The starting design was an antibody Fv against a DUF3081 domain-containing protein.

Target: MKNEIDQRLVLDAYEKIHRHGEAKQGRHELDGIQAYTDHDGYTVFLEGHNVKMTLEFHNKYRLDYDSEREFDTFIRKLKQISKDYETPGLERK

Starting design: VH: QVQLKQSGPGLVQPSQSLSITCTVSGFSETSPGIHWVRQSPGKGLEWLGLIISGGKSYYSPAFISRLSISEDNSKSQVFFKMNSLQADDTAIYFCARNNLVLLSIFLDYWGQGTSVTVSS VL: DIVMTQSQKFMSTTVGDRVSITCKASQNILNYLAWYQQKPGQSPKLLIYSASNRATGVPDRFTGSGSGTDFTLTISNMQSEDLADYFCQQGGWNAPMTFGGGTKLEIK

Computed backbone of the complex, before any changes:
């Protein structure tokens, strides 16, 4: 259905933000999106543009947002980050 | 040095339960995440489940109905129990220490294995 | 489930040779790939994590490469103690994690 987000996009964006973003107080920030985890690393958070995305290990993602415009902006930004930044581990051959 | 030592019976009758204890030593944390994996000639390596700090357990969908993983942090032990064993559950059962770099999960230390035969 | 395929079940080699073992994922797993070595009667031992990082104590002759769906474990200057089974494992976020069927290295 149209409401499902490809979790591969979420994971890819998280890694690129972590790799290429500015580290600050347990979070990494890139292009207006913050990425961080809980202390065990089994819950991932992506946050920005008034949207918070929570992805739990072996589970479905959860989204907290107020409007479809903010949601669409957030998803476009994740797609742009995935497109614009190199996959971790490929920078150095 | 991190060591994982497994104990438990090697021979199980059909429809009975399998219980294995994994004892972790040489690690400064009291409850490292522990995976369970089995290996059989016909199916190779199969992931069964995971328990992480705080006692949360995660299970492979193929096993969730008959598998339970629990812990006793005071003894650095993780317990594996699988019910209703059949002949095709014959395998070597391993516990292995969880490690996570970014979102990549891998098993950096393995127990010696428990060889389990389900007699027909 | 993500299927991990090691198309070479057996490979013959000679001490001193360069050996490459391949692993293909049925879908993109980024760099969430580990390699294990297993000798008869022993537990698997971690060689490579996150596709290309050597675990502590693993000799430099073991090199992991690839991302996405295509991964390679390369052993340069093959030694007799490297004769073993080798397994890849996808360690992505979605359970269950899955393993390749293995590649057994044998002496020519």
């Amino acid at each position: 259905m149209k409401n499902e987000i490809d979790q591969r996009l979420v994971l890819d964006a998280y890694e690129k933000i972590h790799r290429h973003g500015e580290a600050k107080q347990g979070r990494h920030e890139l292009d207006g999106i913050q990425a961080y985890t809980d202390h065990d690393g089994y819950t991932v958070f992506l946050e920005g543009h008034n949207v918070k995305m929570t992805l739990e290990f072996h589970n479905k993602y959860r989204l907290d947002y107020d409007s479809e415009r903010e949601f669409d902006t957030f998803i476009r930004k994740l797609k742009q980050i995935s497109k614009d930044y190199e996959t971790p581990g490929l920078e150095r051959k | 040095q991190v060591q994982l030592k497994q104990s438990g019976p090697g021979l199980v009758q059909p429809s009975q339960s399998l219980s294995i204890t994994c004892t972790v030593s040489g690690f400064s944390e009291t409850s490292p995440g522990i995976h369970w994996v089995r290996q059989s000639p016909g199916k190779g390596l199969e992931w069964l489940g995971l328990i992480i700090s705080g006692g949360k357990s995660y299970y492979s969908p193929a096993f969730i109905s008959r598998l339970s993983i629990s812990e006793d942090n005071s003894k650095s032990q993780v317990f594996f129990k699988m019910n209703s064993l059949q002949a095709d559950d014959t395998a070597i059962y391993f516990c292995a220490r969880n490690n996570l770099v970014l979102l990549s999960i891998f098993l950096d230390y393995w127990g010696q294995g428990t060889s389990v035969t389900v007699s027909s | 489930d993500i299927v991990m395929t090691q198309s070479q079940k057996f490979m013959s080699t000679t001490v001193g040779d360069r050996v490459s073992i391949t692993c293909k994922a049925s879908q993109n797993i980024l760099n969430y790939l580990a390699w294990y070595q297993q000798k008869p009667g022993q537990s698997p031992k971690l060689l490579i994590y996150s596709a290309s990082n050597r675990a502590t104590g693993v000799p430099d002759r073991f090199t992991g490469s690839g991302s996405g769906t295509d991964f390679t474990l390369t052993i340069s200057n093959m030694q007799s103690e490297d004769l073993a089974d080798y397994f890849c494992q996808q360690g992505g976020w979605n359970a269950p994690m899955t393993f390749g069927g293995g590649t057994k290295l044998e002496i020519k």

All structures and binding changes came from computational modelling, not measurement. Binder residues carry HC (heavy chain) or LC (light chain), target residues have no prefix, and numbering is sequential along each chain.

HC L50, HC I105 and LC W93 gathered around the target's loop aromatics Y42 and F57. Along the helical face, HC L103 lay against L11 and Y14, and LC Y32 hydrogen-bonded to E15.

## Mutant 1

HC Y58F removed a hydroxyl from a ring resting on F57. LC W93L shrank a CDR-L3 tryptophan that touched L11, G41, Y42, V44, L55, E56 and F57. The prediction flagged a possible affinity loss, so the start remained the parent sequence. No reliable pose emerged. Lost hydrophobic surface may have contributed, but neither mutation was isolated.

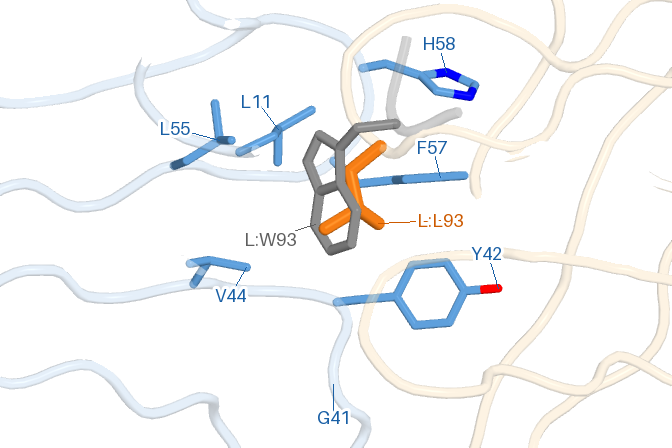
LC W93L near L11, Y42 and F57, with the old side chain gray, the new one orange and target residues blue. Here and below, any dashes link polar atoms that lie close in one sampled model; the discussion ignores those that don't recur across predictions.

## Mutant 2

HC Y58H changed the ring on F57, HC L103D replaced a CDR-H3 leucine contacting L11, Y14 and V44, and LC N28Y enlarged a residue grazing R8. Grafting these onto the parent sequence loosened its predicted grip. Placement was uncertain, but burying a carboxylate in that hydrophobic patch was a plausible cost.

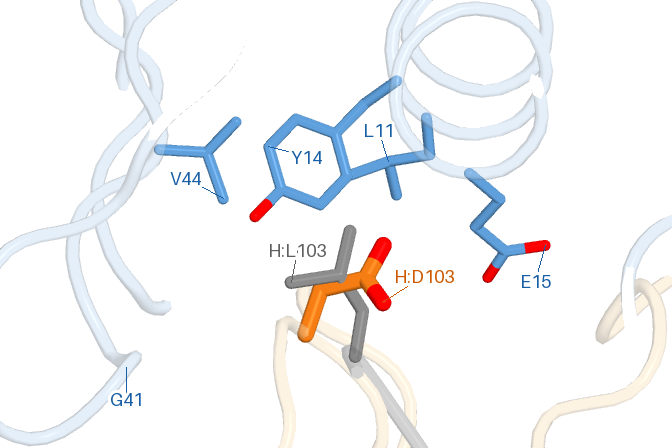
HC L103D with L11, Y14, E15 and V44.

## Mutant 3

LC W93L, at the tryptophan spanning L11, Y42 and F57, was paired with LC N94D, at an asparagine brushing Q7 and R8. Set against the parent sequence, this mutant was predicted to bind about equally, and it was not kept. LC L93 held Y42 and F57 and made a backbone hydrogen bond with H58, while LC D94 touched L11 and formed a salt bridge with R8. The charge pair may have offset the reduced packing.

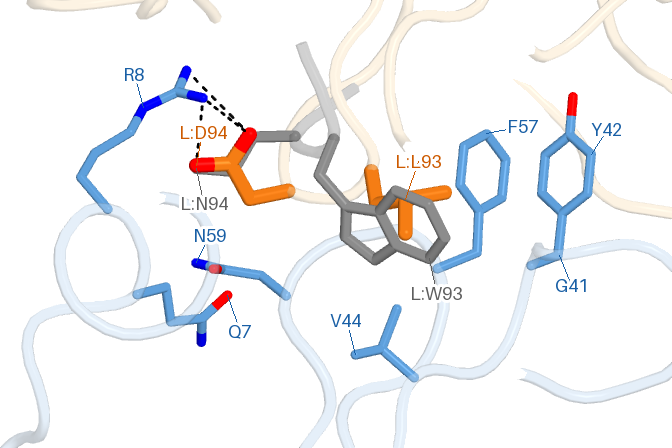
LC W93L and LC N94D with Q7, R8, Y42 and F57.

## Mutant 4

HC S53L replaced a serine hydrogen-bonded to D40, HC Y58T removed the ring on F57, and HC L100V shortened a leucine skimming G41 and Y42. The modelled complex was likely looser than with the parent sequence. Its geometry was unresolved, though giving up both a polar and an aromatic contact in CDR-H2 could explain the decline.

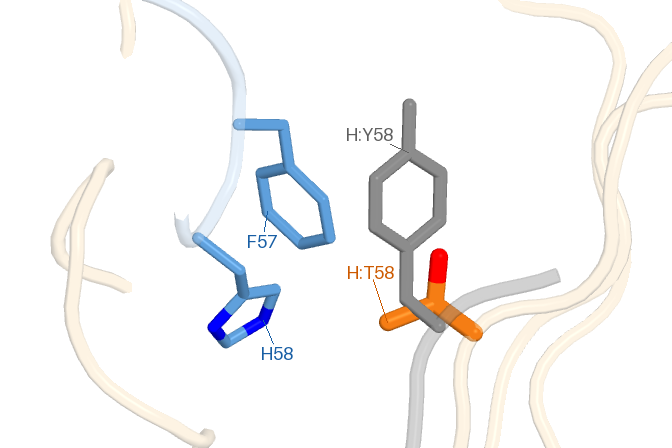
HC Y58T beside F57 and H58.

## Mutant 5

HC I52T, HC Y58R and LC L30V altered residues lying on Y42, on F57, and on L11 and D12, respectively. With these installed, the Fv was expected to be an inferior binder. It could not be placed confidently. Smaller or more polar side chains probably covered those surfaces less well.

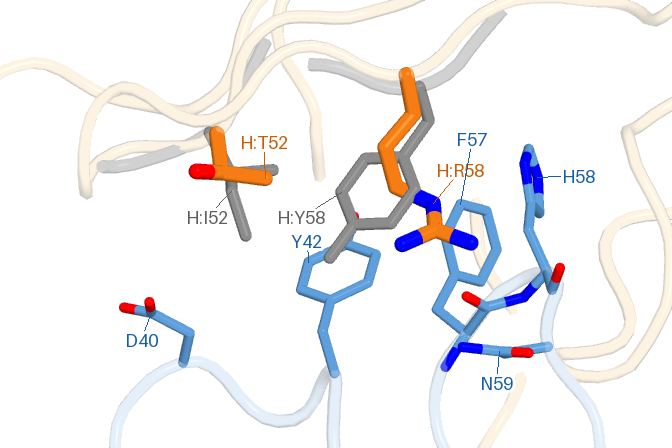
HC Y58R and HC I52T laid onto the earlier design's pose, near D40, Y42 and F57.

## Mutant 6

LC N94D, at the edge of Q7 and R8, came with LC P96G, at a proline lacking steady target contact. This mutant probably bound less strongly, according to the model, which gave no dependable pose. Exchanging rigid proline for glycine may have made CDR-L3 too flexible.

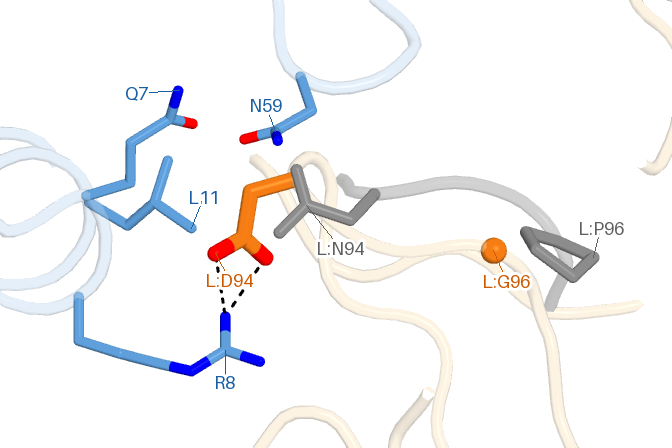
LC N94D and LC P96G with Q7, R8, L11 and N59.

## Mutant 7

HC Y58F, on F57, was combined with HC Y109R, at a site without stable contact, and LC N94D, bordering Q7 and R8. The prediction flagged a possible affinity gain, and this became the parent sequence. HC F58 still covered F57, HC R109 stayed unengaged, and LC D94 leaned on Q7 and formed a salt bridge with R8. That bridge was the most visible explanation, although the credit could not be divided.

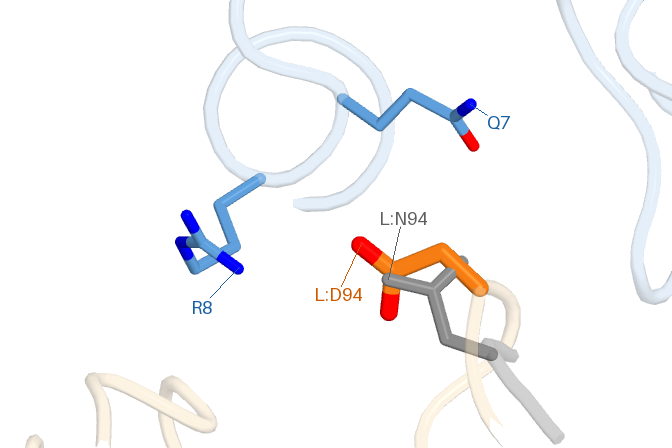
LC N94D beside Q7 and R8.

## Mutant 8

LC W93L reduced the tryptophan that lay among L11, Y42 and F57 and now bonded to the H58 backbone. LC P96G removed a proline just reaching H58. Grafting both onto the parent sequence weakened its computed hold, with no trustworthy structure. A smaller anchor on a more flexible loop may have been too much to lose together.

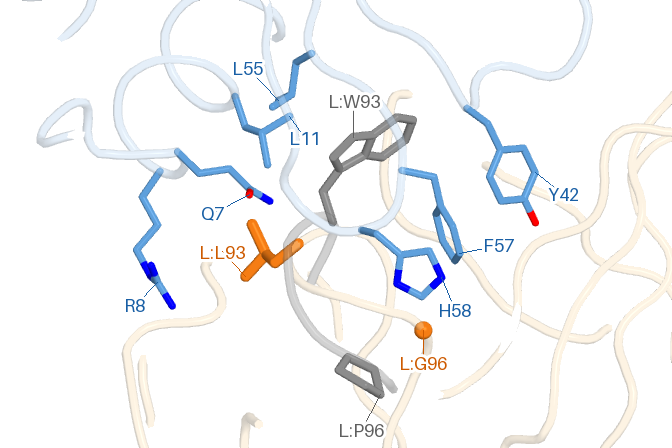
LC W93L and LC P96G with L11, Y42, F57 and H58.

## Mutant 9

HC N98D charged a residue hydrogen-bonded to Y42, LC N53L changed one without lasting contact, and LC G92D replaced a glycine grazing F57 and H58. Set against the parent sequence, this was predicted to be a far weaker binder. No pose was convincing. Stripping water from two new carboxylates near the target's aromatics may have been expensive.

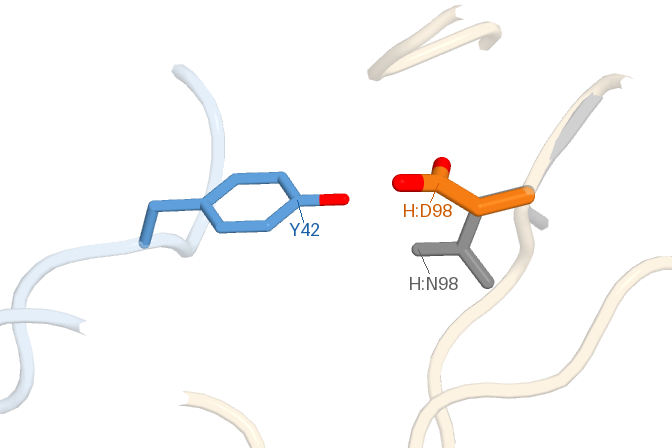
HC N98D laid onto the earlier design's pose, beside Y42.

## Mutant 10

HC G54K added a side chain where there was no steady contact, HC L100K replaced a leucine on G41, and LC A95S altered a residue with a backbone hydrogen bond to H58. The modelled complex was likely tighter, and the mutant became the parent sequence. HC K54 only brushed H39, HC K100 had no settled partner, and LC S95 kept the bond. These contacts did not explain the gain.

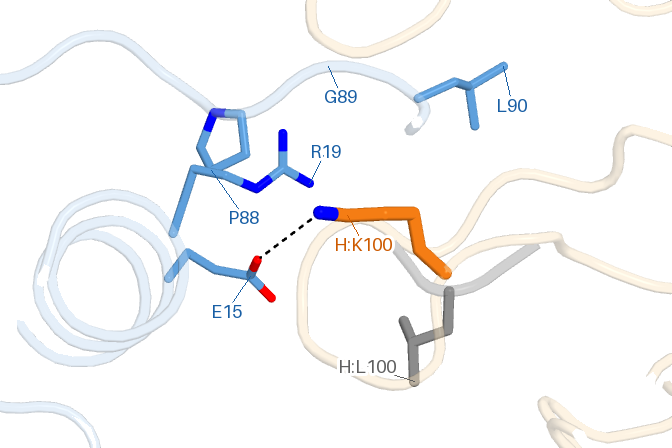
HC L100K, with the old binder laid onto the new pose and E15, R19 and L90 drawn.

## Mutant 11

HC N99L changed a CDR-H3 residue with no regular contact, and LC G92A added a methyl to a glycine whose backbone bonded to H58. With both installed, the Fv was predicted to be a far superior binder and became the parent sequence. HC L99 remained unengaged and LC A92 merely grazed R8. Elsewhere, LC N28 settled against R8, LC D94 gained a hydrogen bond to Q7, and LC W93 left V44. The benefit may have been indirect, through loop shape.

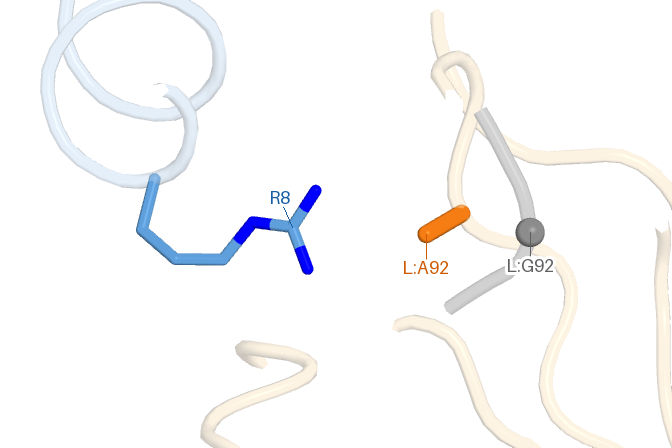
LC G92A beside R8.

## Mutant 12

HC I52M changed a residue lying on D40 and Y42, HC K56S removed a lysine salt-bridged to D40, and HC L102T shortened a leucine on E15 and H18. This mutant probably bound far less strongly, by prediction. HC M52 retained only Y42, HC S56 and HC T102 lost steady contact, and LC D94 let go of its Q7 hydrogen bond. A regained bond from HC S53 to D40 apparently could not replace the bridge and helix packing.

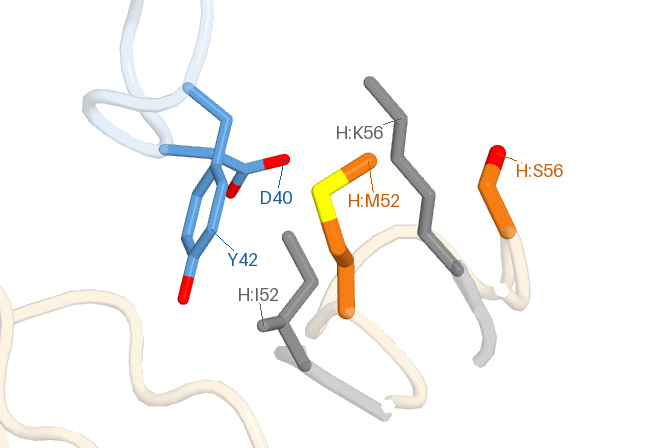
HC I52M and HC K56S with D40 and Y42.

## Mutant 13

HC F58T removed the ring on Y42 and F57, HC L102Y enlarged the leucine on E15 and H18, and LC S95Q lengthened a residue bonded through its backbone to H58. The prediction flagged a possible large affinity loss. LC Q95 kept its bond, but HC T58 touched H58 instead of the aromatics, HC Y102 held only E15, and HC K56 switched from D40 to E56. Poorer fit at either mutated HC site could have been responsible.

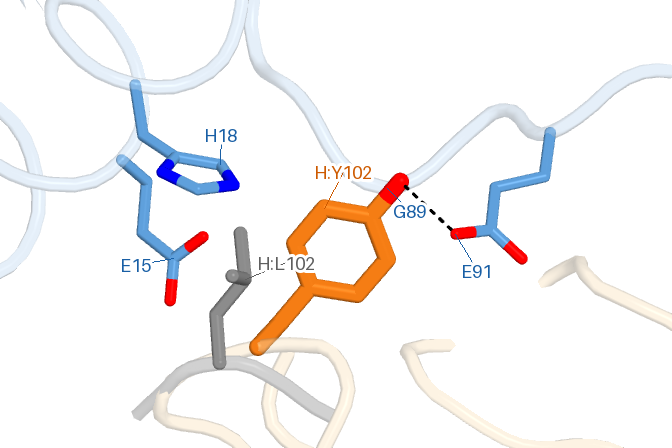
HC L102Y with E15, H18, G89 and E91.

## Mutant 14

HC P32L replaced a proline skimming Y42, LC A51T changed a residue without firm contact, and LC D94P removed the aspartate engaging Q7 and R8. Grafting these onto the parent sequence greatly loosened its predicted grip. LC P94 lay against F57 and N59 with a backbone bond to H58, while the other two held nothing steadily. HC K56 lost D40 and HC L103 lost E15. The missing salt bridges to R8 and D40 probably mattered.

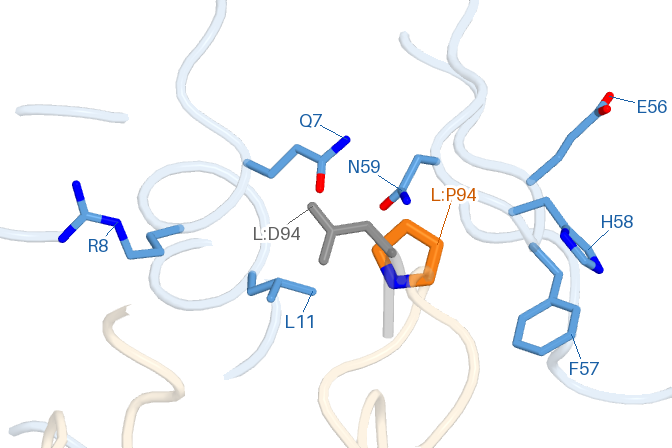
LC D94P with Q7, R8, F57, H58 and N59.

## Mutant 15

LC S52L, at a serine just reaching G89, accompanied LC S95I, at the serine bonded to H58. The modelled complex was likely far looser than with the parent sequence. LC L52 met G89 and L90, and LC I95 met F57 and H58, but the pose shifted. The backbone bond disappeared, as did the contact of HC W47 with H58 and those of HC I52 and HC K56 with D40. Added bulk seemed to displace better interactions.

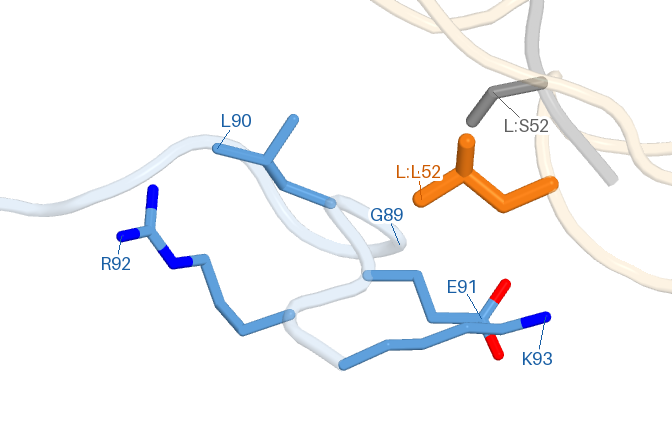
LC S52L with G89, L90 and K93.

## Mutant 16

HC S57T changed a residue without persistent contact, HC N98D charged the hydrogen-bond partner of Y42, and LC P96L replaced the proline now resting on H58. This mutant was expected to be an inferior binder to the parent sequence. HC T57 stayed unengaged and HC D98 kept its bond, but LC L96 scarcely reached H58, and LC W93 traded L11 for G41. A reshaped CDR-L3 or the cost of burying a charge could account for it.

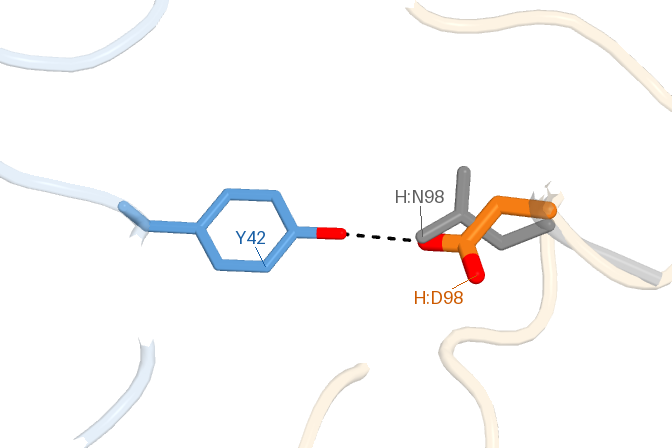
HC N98D beside Y42.

## The final design

Mutant 11 was the overall best, with a confidently modelled interface and far stronger predicted binding than the start. It carried HC G54K, Y58F, N99L, L100K and Y109R, with LC G92A, N94D and A95S.

Final sequence: VH: QVQLKQSGPGLVQPSQSLSITCTVSGFSETSPGIHWVRQSPGKGLEWLGLIISKGKSFYSPAFISRLSISEDNSKSQVFFKMNSLQADDTAIYFCARNLKVLLSIFLDRWGQGTSVTVSS VL: DIVMTQSQKFMSTTVGDRVSITCKASQNILNYLAWYQQKPGQSPKLLIYSASNRATGVPDRFTGSGSGTDFTLTISNMQSEDLADYFCQQGAWDSPMTFGGGTKLEIK

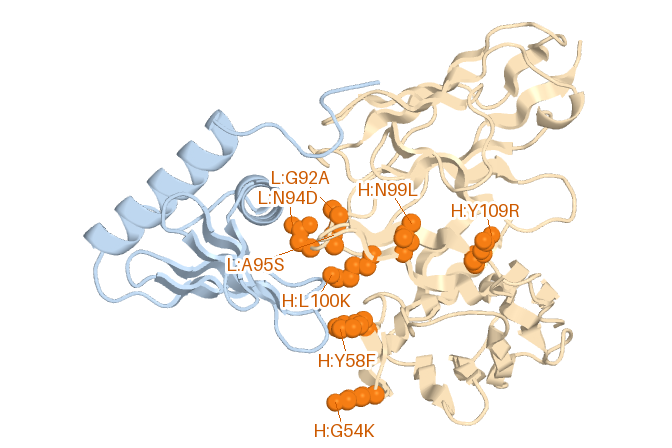
The whole final complex, with the target pale blue, the binder pale orange and side chains that differ from the start as orange spheres.

The predictions favored hydrophobic cover for Y42 and F57: aliphatic residues at HC 50, 52 and 105, and aromatics at HC 58 and LC 93. Leucine at LC 93 broke even only when introduced alongside LC N94D. The helical face suited leucines at HC 102, HC 103 and LC 30, with LC Y32 bonding to E15.

Around that core, they favored complementary charges, LC D94 for R8 and HC K56 for D40, and a neutral hydrogen-bond partner for Y42 at HC 98. CDR-L3 fared best with alanine at LC 92, serine at LC 95 and proline at LC 96, in a shape that offered its backbone to H58.

They disfavored small polar residues at packing sites, acids at HC 98, HC 103 or LC 92, bulk at LC 95, and replacing LC P96. Every mutant combined mutations, so each single-position preference remained an inference.